# A nanobody against a Campylobacter DUF3791 domain-containing protein

Target sequence: MPLLLKLNFDIISLSFKMRKTMDEKISFCIFCIENTARSLGISGTKMYDKLEKSGLIDDYIFAHYDTLHTQSKEYIINDIKNALEAKGVR

Starting nanobody (VHH) sequence: EVQLVESGGGLVQPGGSLRLSCAASDYTGSIVYMGWYRQAPGKGREFVAAIFGNGPPLYADSVKGRFTISRDNSKNTVYLQMNSLRAEDTAVYYCAARVWGESGKRYWGQGTQVTVSS

Predicted starting complex, target first:
């Protein structure tokens, strides 16, 4: 399997504990924030503040965990950026 | 490195209460997550409760309504108020923390024993 991808593999490894536990959702949320922050060249703290302010931690990342955590890193990053733009967040 | 110091464990009767504390020392980064896990003998470590960012507290279903996690104004100390304790709550309770930019690294305290027994 090509890289399956180190980051996709990391998502799969975290999900292997599995069972949609809160620990898995928190870990996935941190993964989303850190990778989107890295893509935008901003700190994790600032990325968290943007997502929390827009409601996207609860209403998007946690609410759609079952679907999102199976997607590629690139899909997730782009989807979060699109969601922030849809909310009009700076 | 983040260092975590737990306190407050002990022996308590069923139906009793305990309050755990975990103080973090962090000289290198911003703590994004502080929480509690527990491990009973012969079992895996399981999630109990956490505070993630500025959001509302998060709980495992097995402790909802009985345990309350809170954080002090400095955000470097968390507490776990455990009420209505049962024998199945007997475990070593570990404080955990995560820091932005450390790619999934989780810091653990040494653990504090909670024993619920007549």
């Amino acid at each position: 399997m090509p890289l399956l991808l180190k980051l996709n593999f990391d998502i799969i490894s975290l999900s292997f504990k599995m069972r949609k536990t809160m620990d898995e959702k928190i870990s996935f949320c941190i993964f989303c924030i850190e990778n989107t922050a890295r893509s935008l060249g901003i700190s994790g703290t600032k990325m968290y503040d943007k997502l929390e302010k827009s409601g996207l931690i609860d209403d998007y990342i946690f609410a759609h965990y079952d679907t999102l955590h199976t997607q590629s890193k690139e899909y997730i990053i782009n989807d979060i950026k699109n969601a922030l733009e849809a909310k009009g967040v700076r | 490195e983040v260092q975590l110091v737990e306190s407050g464990g002990g022996l308590v009767q069923p139906g009793g209460s305990l309050r755990l504390s975990c103080a973090a020392s962090d000289y290198t980064g911003s703590i994004v997550y502080m929480g509690w896990y527990r491990q009973a003998p012969g079992k895996g470590r399981e999630f109990v409760a956490a505070i993630f960012g500025n959001g509302p507290p998060l709980y495992a279903d097995s402790v909802k309504g009985r345990f309350t996690i809170s954080r002090d104004n400095s955000k470097n100390t968390v507490y776990l108020q455990m009420n209505s304790l049962r024998a199945e709550d007997t475990a070593v309770y570990y404080c955990a923390a995560r820091v932005w930019g450390e790619s999934g690294k989780r810091y653990w305290g040494q653990g504090t024993q909670v024993t619920v027994s007549s």

The site on this Campylobacter protein is helical. It offers hydrophobic and aromatic residues, including Met22, Ile26, Ile30, Tyr48 and Phe62, alongside the acidic Asp23 and Glu34. Numbering runs sequentially along each chain, and every substitution is in the binder. All structures and binding changes here are computational predictions, not observations.

## The CDR loops around the target helices

Q: True or false: Gly55→Leu in CDR2 outperforms the starting design.

A: False, the two are predicted to tie. Leucine gives up glycine's backbone hydrogen bond to target Tyr48 and packs against target Ile57 and Phe62. Binder Phe52 also loses its packing on Tyr48, while binder Ser103 gains a hydrogen bond to target Glu34, so gains and losses may cancel.

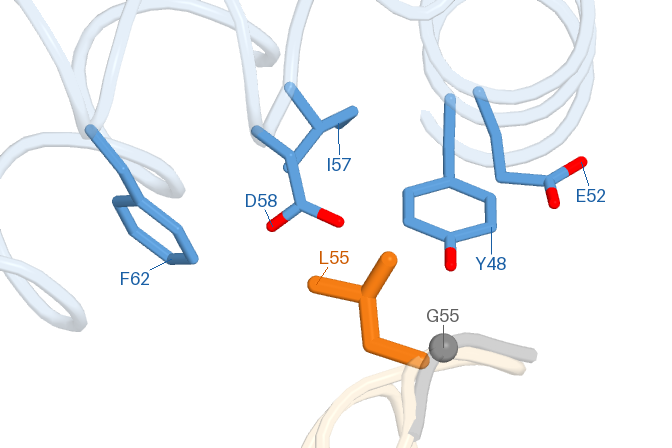
Gly55→Leu near target Tyr48, Ile57 and Phe62, with the old residue gray, the new orange and the target's residues blue. Only one of the repeated predictions is pictured each time, with dashes for its possible hydrogen bonds; the text goes by what most predictions agree on, which may be fewer bonds.

Q: Does Ser103→Ala in CDR3 leave binding intact?

A: Yes, predicted binding is essentially untouched. A backbone hydrogen bond to target Glu34 fades to a glancing contact, which suggests that this bond is dispensable.

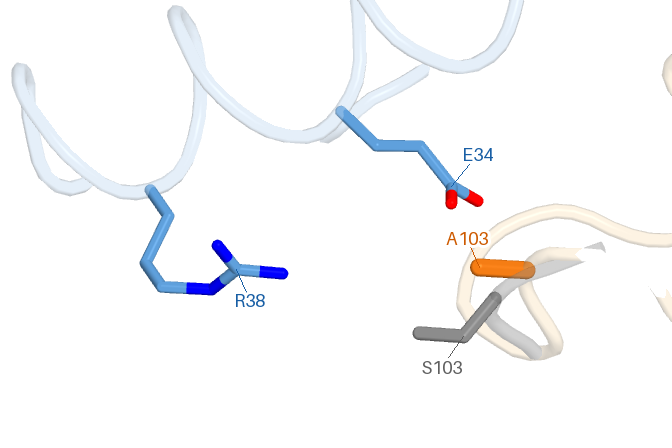
Ser103→Ala with target Glu34 and Arg38.

Q: Would ordering Tyr33→Val in CDR1 give us a better binder?

A: Yes, a better one by prediction, and it becomes the best design so far. Tyrosine packs against target Ile26, whereas valine only grazes Ile26 and Ile30. Binder Val32 now packs on target Ile30 and binder Leu58 on target Phe62, although binder Asn54 and Ser103 lose backbone hydrogen bonds. Removing the bulky ring may let neighboring hydrophobic surfaces settle together.

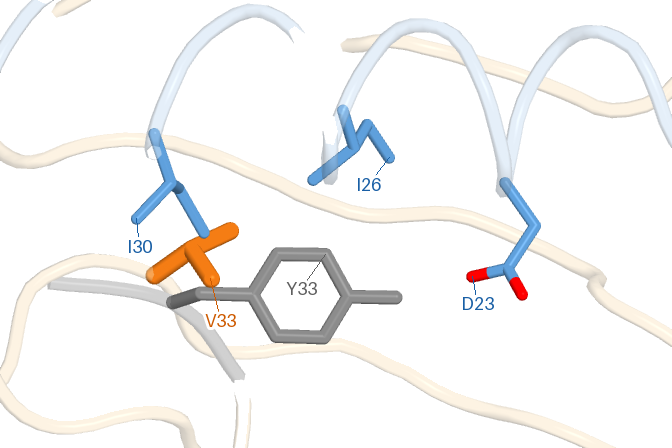
Tyr33→Val with target Asp23, Ile26 and Ile30.

Q: Next door, does Val32→Met lose or gain affinity relative to the best design so far?

A: Neither, in the model. The longer methionine keeps the packing on target Ile30 and also reaches Glu34, but the extra reach brings no evident benefit.

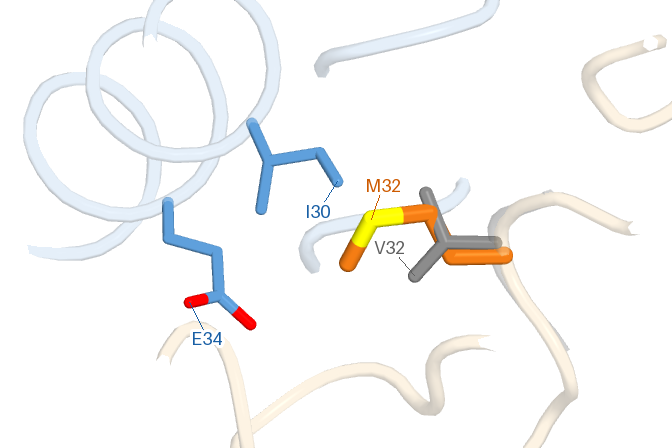
Val32→Met with target Ile30 and Glu34.

## CDR3 position 100 and CDR2 position 50

Q: Does Trp100→Gln make the binder stick better?

A: No, it makes predicted binding far worse. Tryptophan lies against target Ile33, Glu34, Gly44, Thr45 and Tyr48 and hydrogen-bonds to Thr45. The mutant cannot be placed reliably on the target. Glutamine can form hydrogen bonds, but probably cannot replace the ring's broad surface.

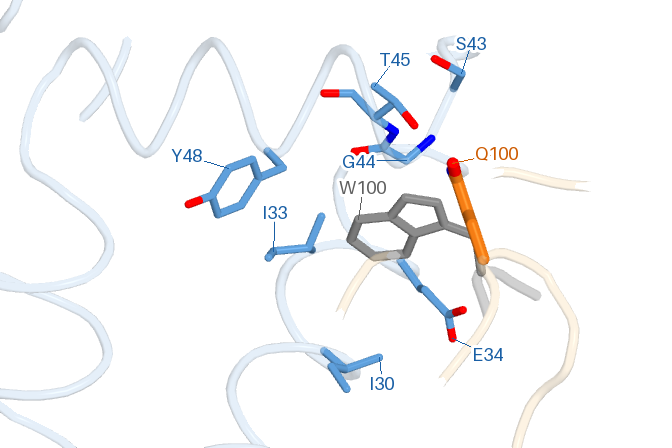
Trp100→Gln, overlaid on the earlier design's pose, with target Ile33, Glu34, Thr45 and Tyr48.

Q: True or false: Ala50→Phe outperforms the best design so far.

A: False, it is predicted to underperform. Alanine just brushes target Ile26, and with phenylalanine the binding arrangement becomes uncertain. The ring may be too large for this spot.

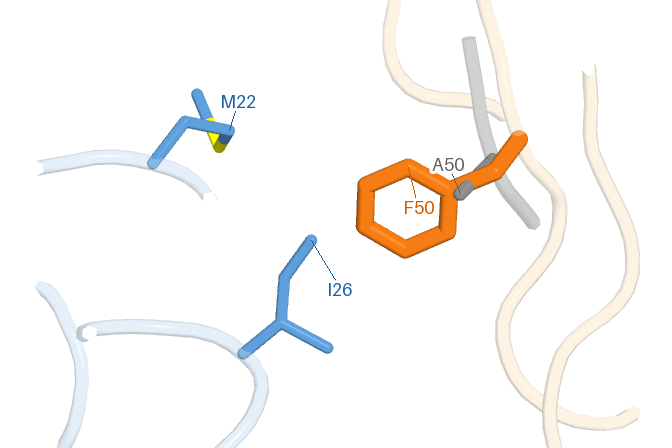
Ala50→Phe with target Met22 and Ile26.

Q: Does Trp100→Asn leave binding intact?

A: No, it severely impairs predicted binding, again leaving no dependable model of the complex. With both amides faring so poorly, tryptophan's packing from target Ile33 across to Tyr48 looks like an anchor.

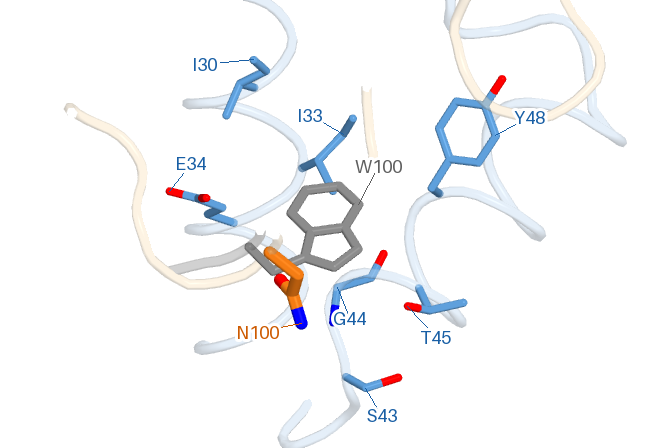
Trp100→Asn with target Ile33, Glu34, Thr45 and Tyr48.

## CDR2 and the surface from Ile26 to Tyr48

Q: Would ordering Asn54→Ser give us a better binder?

A: No, we should expect an equivalent one. Both small polar residues only skim target Tyr48, so little changes.

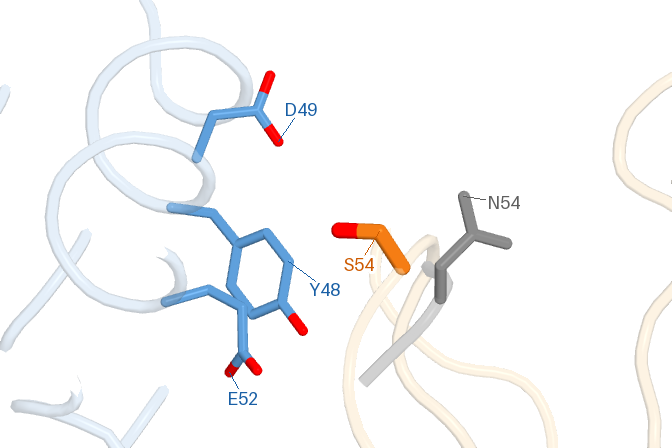
Asn54→Ser with target Tyr48, Asp49 and Glu52.

Q: Does the double mutant Val33→Ile and Tyr59→Ser lose or gain affinity?

A: Neither is predicted. Isoleucine packs on target Ile26, which valine only grazes, but binder Phe52 loses its own contact there. Serine gives up tyrosine's faint touch on target Met22. The packing may simply be redistributed, though the two effects cannot be separated.

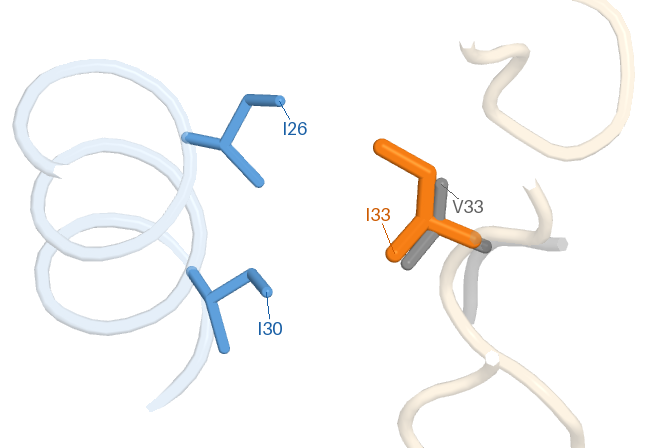
Val33→Ile with target Ile26 and Ile30.

Q: Does Phe52→Leu, together with Arg106→Asp in CDR3, make the binder stick better?

A: No, the pair makes computed binding worse. Leucine keeps phenylalanine's contacts with target Cys29, Ile30 and Tyr48 but loses Ile26. Aspartate trades arginine's salt bridge with target Asp23 for packing on target Met22 and a hydrogen bond to its backbone. A negative charge near Asp23 is plausibly unfavorable, but either substitution could contribute.

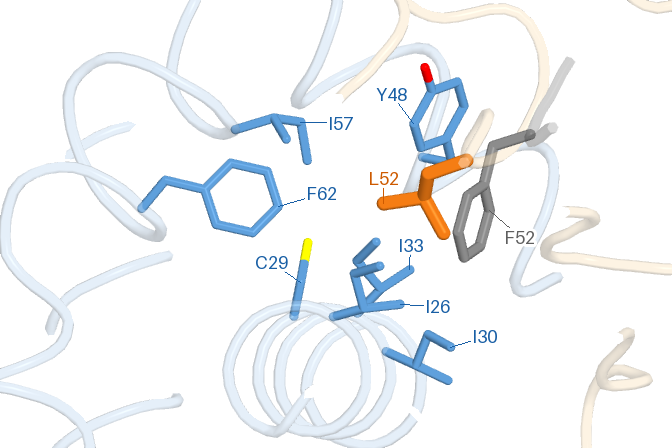
Phe52→Leu with target Ile26, Cys29, Ile30 and Tyr48.

Q: True or false: Pro56→Thr outperforms the best design so far.

A: False, the prediction is weaker binding. Proline lightly touches target Glu52 and Asp58, and threonine lightly touches target Tyr48 and Asp58. Binder Asn54 even gains packing and a hydrogen bond with Tyr48, so the contacts do not explain the loss.

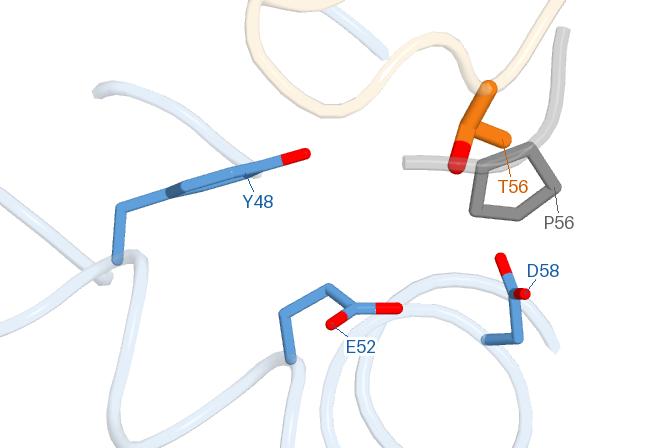
Pro56→Thr with target Tyr48, Glu52 and Asp58.

Q: Does Phe52→Leu combined with Asn54→Ser leave binding intact?

A: Yes, modelled binding is essentially unchanged. Leucine retains packing only on target Cys29, plus its backbone hydrogen bond to target Tyr48. Serine adds another backbone bond to Tyr48, while binder Val32 loses its packing on target Ile30. Since leucine is tolerated here, suspicion for the earlier pair's loss shifts toward Arg106→Asp, without proving it.

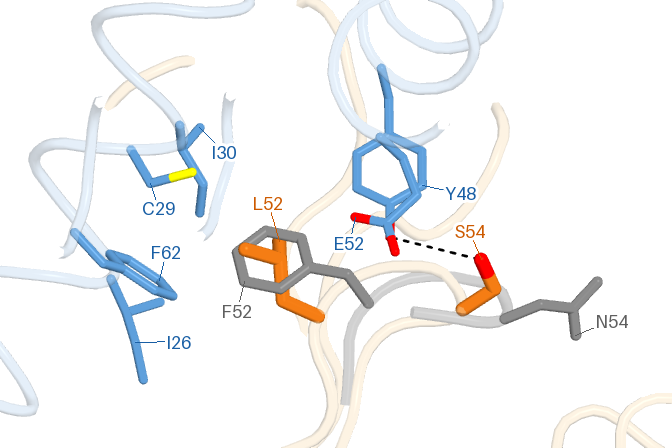
Phe52→Leu and Asn54→Ser with target Ile26, Cys29, Ile30 and Tyr48.

Q: Would ordering Ala50→Met give us a better binder?

A: No, a worse one is predicted, even though methionine packs on target Ile26 where alanine hardly reaches. Both larger residues tried here lose ground, suggesting limited room.

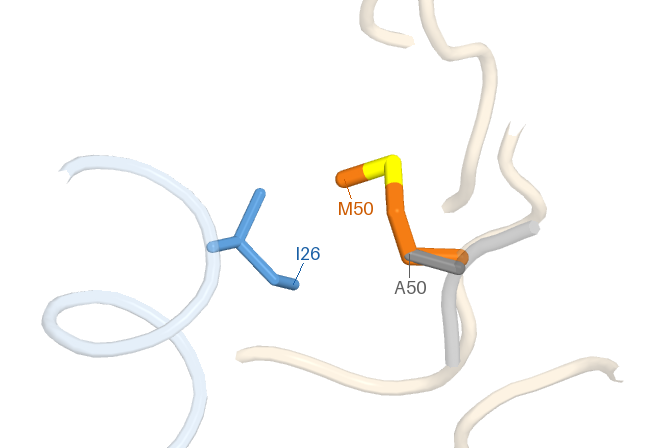
Ala50→Met with target Ile26.

Q: Does Gly53→His lose or gain affinity?

A: It gains predicted affinity and becomes the best design so far, with Val33 retained. Glycine scarcely contacts target Tyr48, whereas histidine packs against it. The likely benefit is an aromatic ring meeting another where there was no side chain.

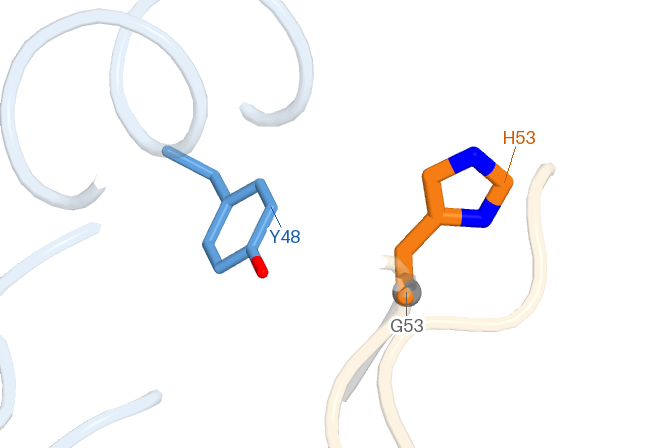
Gly53→His with target Tyr48.

## The target's Asp58 and Glu34 regions

Q: Does Leu58→Tyr in CDR2 make the binder stick better?

A: Yes, it improves predicted binding and is carried forward. Tyrosine keeps leucine's packing on target Met22, Ile26 and Phe62, and adds packing and a hydrogen bond with target Asp58. A ring tipped with a hydroxyl seems suited to a hydrophobic patch with an acidic edge. Elsewhere, binder Phe47 gains packing on target Asp23 and binder Arg106 bonds to target Ser27, while binder Phe52 slips off target Cys29.

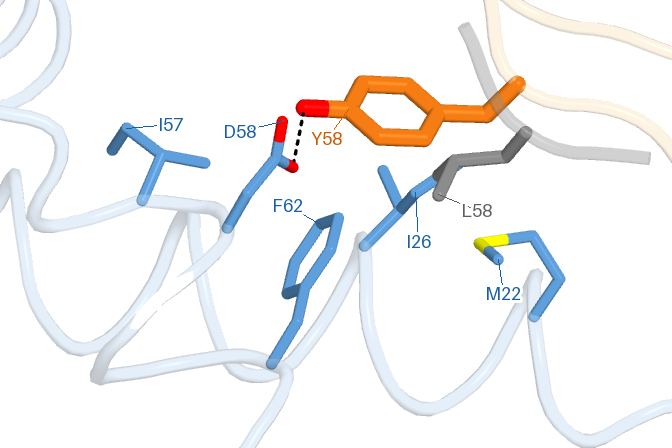
Leu58→Tyr with target Met22, Ile26, Asp58 and Phe62.

Q: True or false: Val32→Ala in CDR1 with Gly101→Asn in CDR3 outperforms the best design so far.

A: True, by prediction, and both are kept. Alanine gives up valine's packing on target Ile30, and asparagine preserves glycine's backbone hydrogen bond to target Glu34. The gains lie elsewhere: binder Trp100 packs on Ile30, Phe52 regains target Cys29, and Arg98 forms a salt bridge with target Asp23. Binder Arg98 loses packing on target Ser27, and binder Ser103 loses a bond to Glu34. The loops may settle into a better fit, but neither substitution can be credited alone.

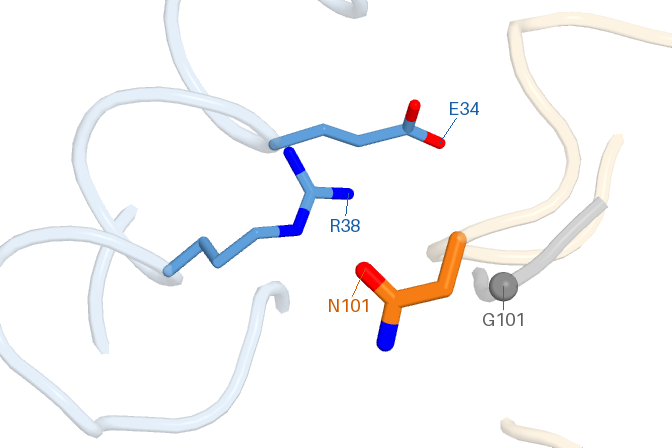
Gly101→Asn with target Glu34 and Arg38.

Q: Does Pro56→Asn in CDR2 leave binding intact?

A: Yes, predicted binding stays about level, so proline remains. Asparagine replaces faint contacts with target Tyr48, Glu52 and Asp58 by a hydrogen bond to Asp58. Proline is evidently replaceable in this design, though the new bond brings no advantage.

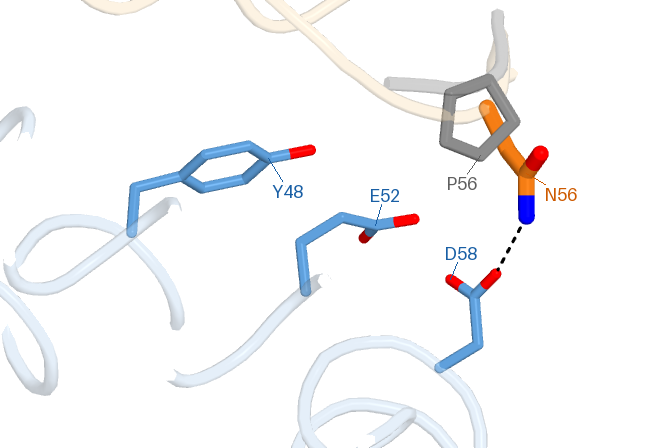
Pro56→Asn with target Tyr48, Glu52 and Asp58.

## What this target wants from a binder

The best design overall carries Val32→Ala, Tyr33→Val, Gly53→His, Leu58→Tyr and Gly101→Asn. It is predicted to bind far better than the start, with a confidently modelled interface.

Final sequence: EVQLVESGGGLVQPGGSLRLSCAASDYTGSIAVMGWYRQAPGKGREFVAAIFHNGPPYYADSVKGRFTISRDNSKNTVYLQMNSLRAEDTAVYYCAARVWNESGKRYWGQGTQVTVSS

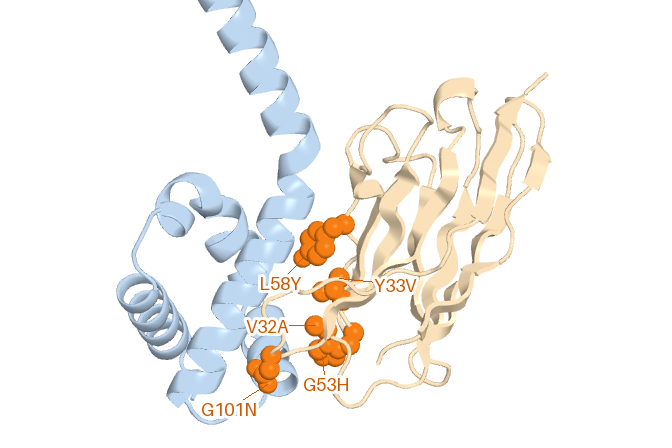
The whole final complex, with the target pale blue, the binder pale orange and side chains that differ from the start as orange spheres.

The predictions favor aromatic side chains in specific places. Binder Trp100 spans the target surface from Ile30 to Tyr48. Binder His53 packs on target Tyr48 and, in the final model, also hydrogen-bonds to target Asp49. Binder Tyr58 covers target Met22, Ile26 and Phe62 while bonding to target Asp58. Binder Phe52 and the framework's Phe47 add packing around target Ile26, although position 52 tolerates leucine when paired with Ser54.

Around that core, the favored design meets target Asp23 with binder Arg98, Arg106 and Tyr37, and target Glu34 with backbone hydrogen bonds from binder positions 101 to 103.

The predictions also favor a compact hydrophobic residue at binder position 33 and alanine at 50. They argue against bulk at 50, amides at 100, threonine at 56 and, less certainly, a negative charge at 106. An added contact does not by itself promise better predicted binding, so judge each substitution by what happens to its neighbors too.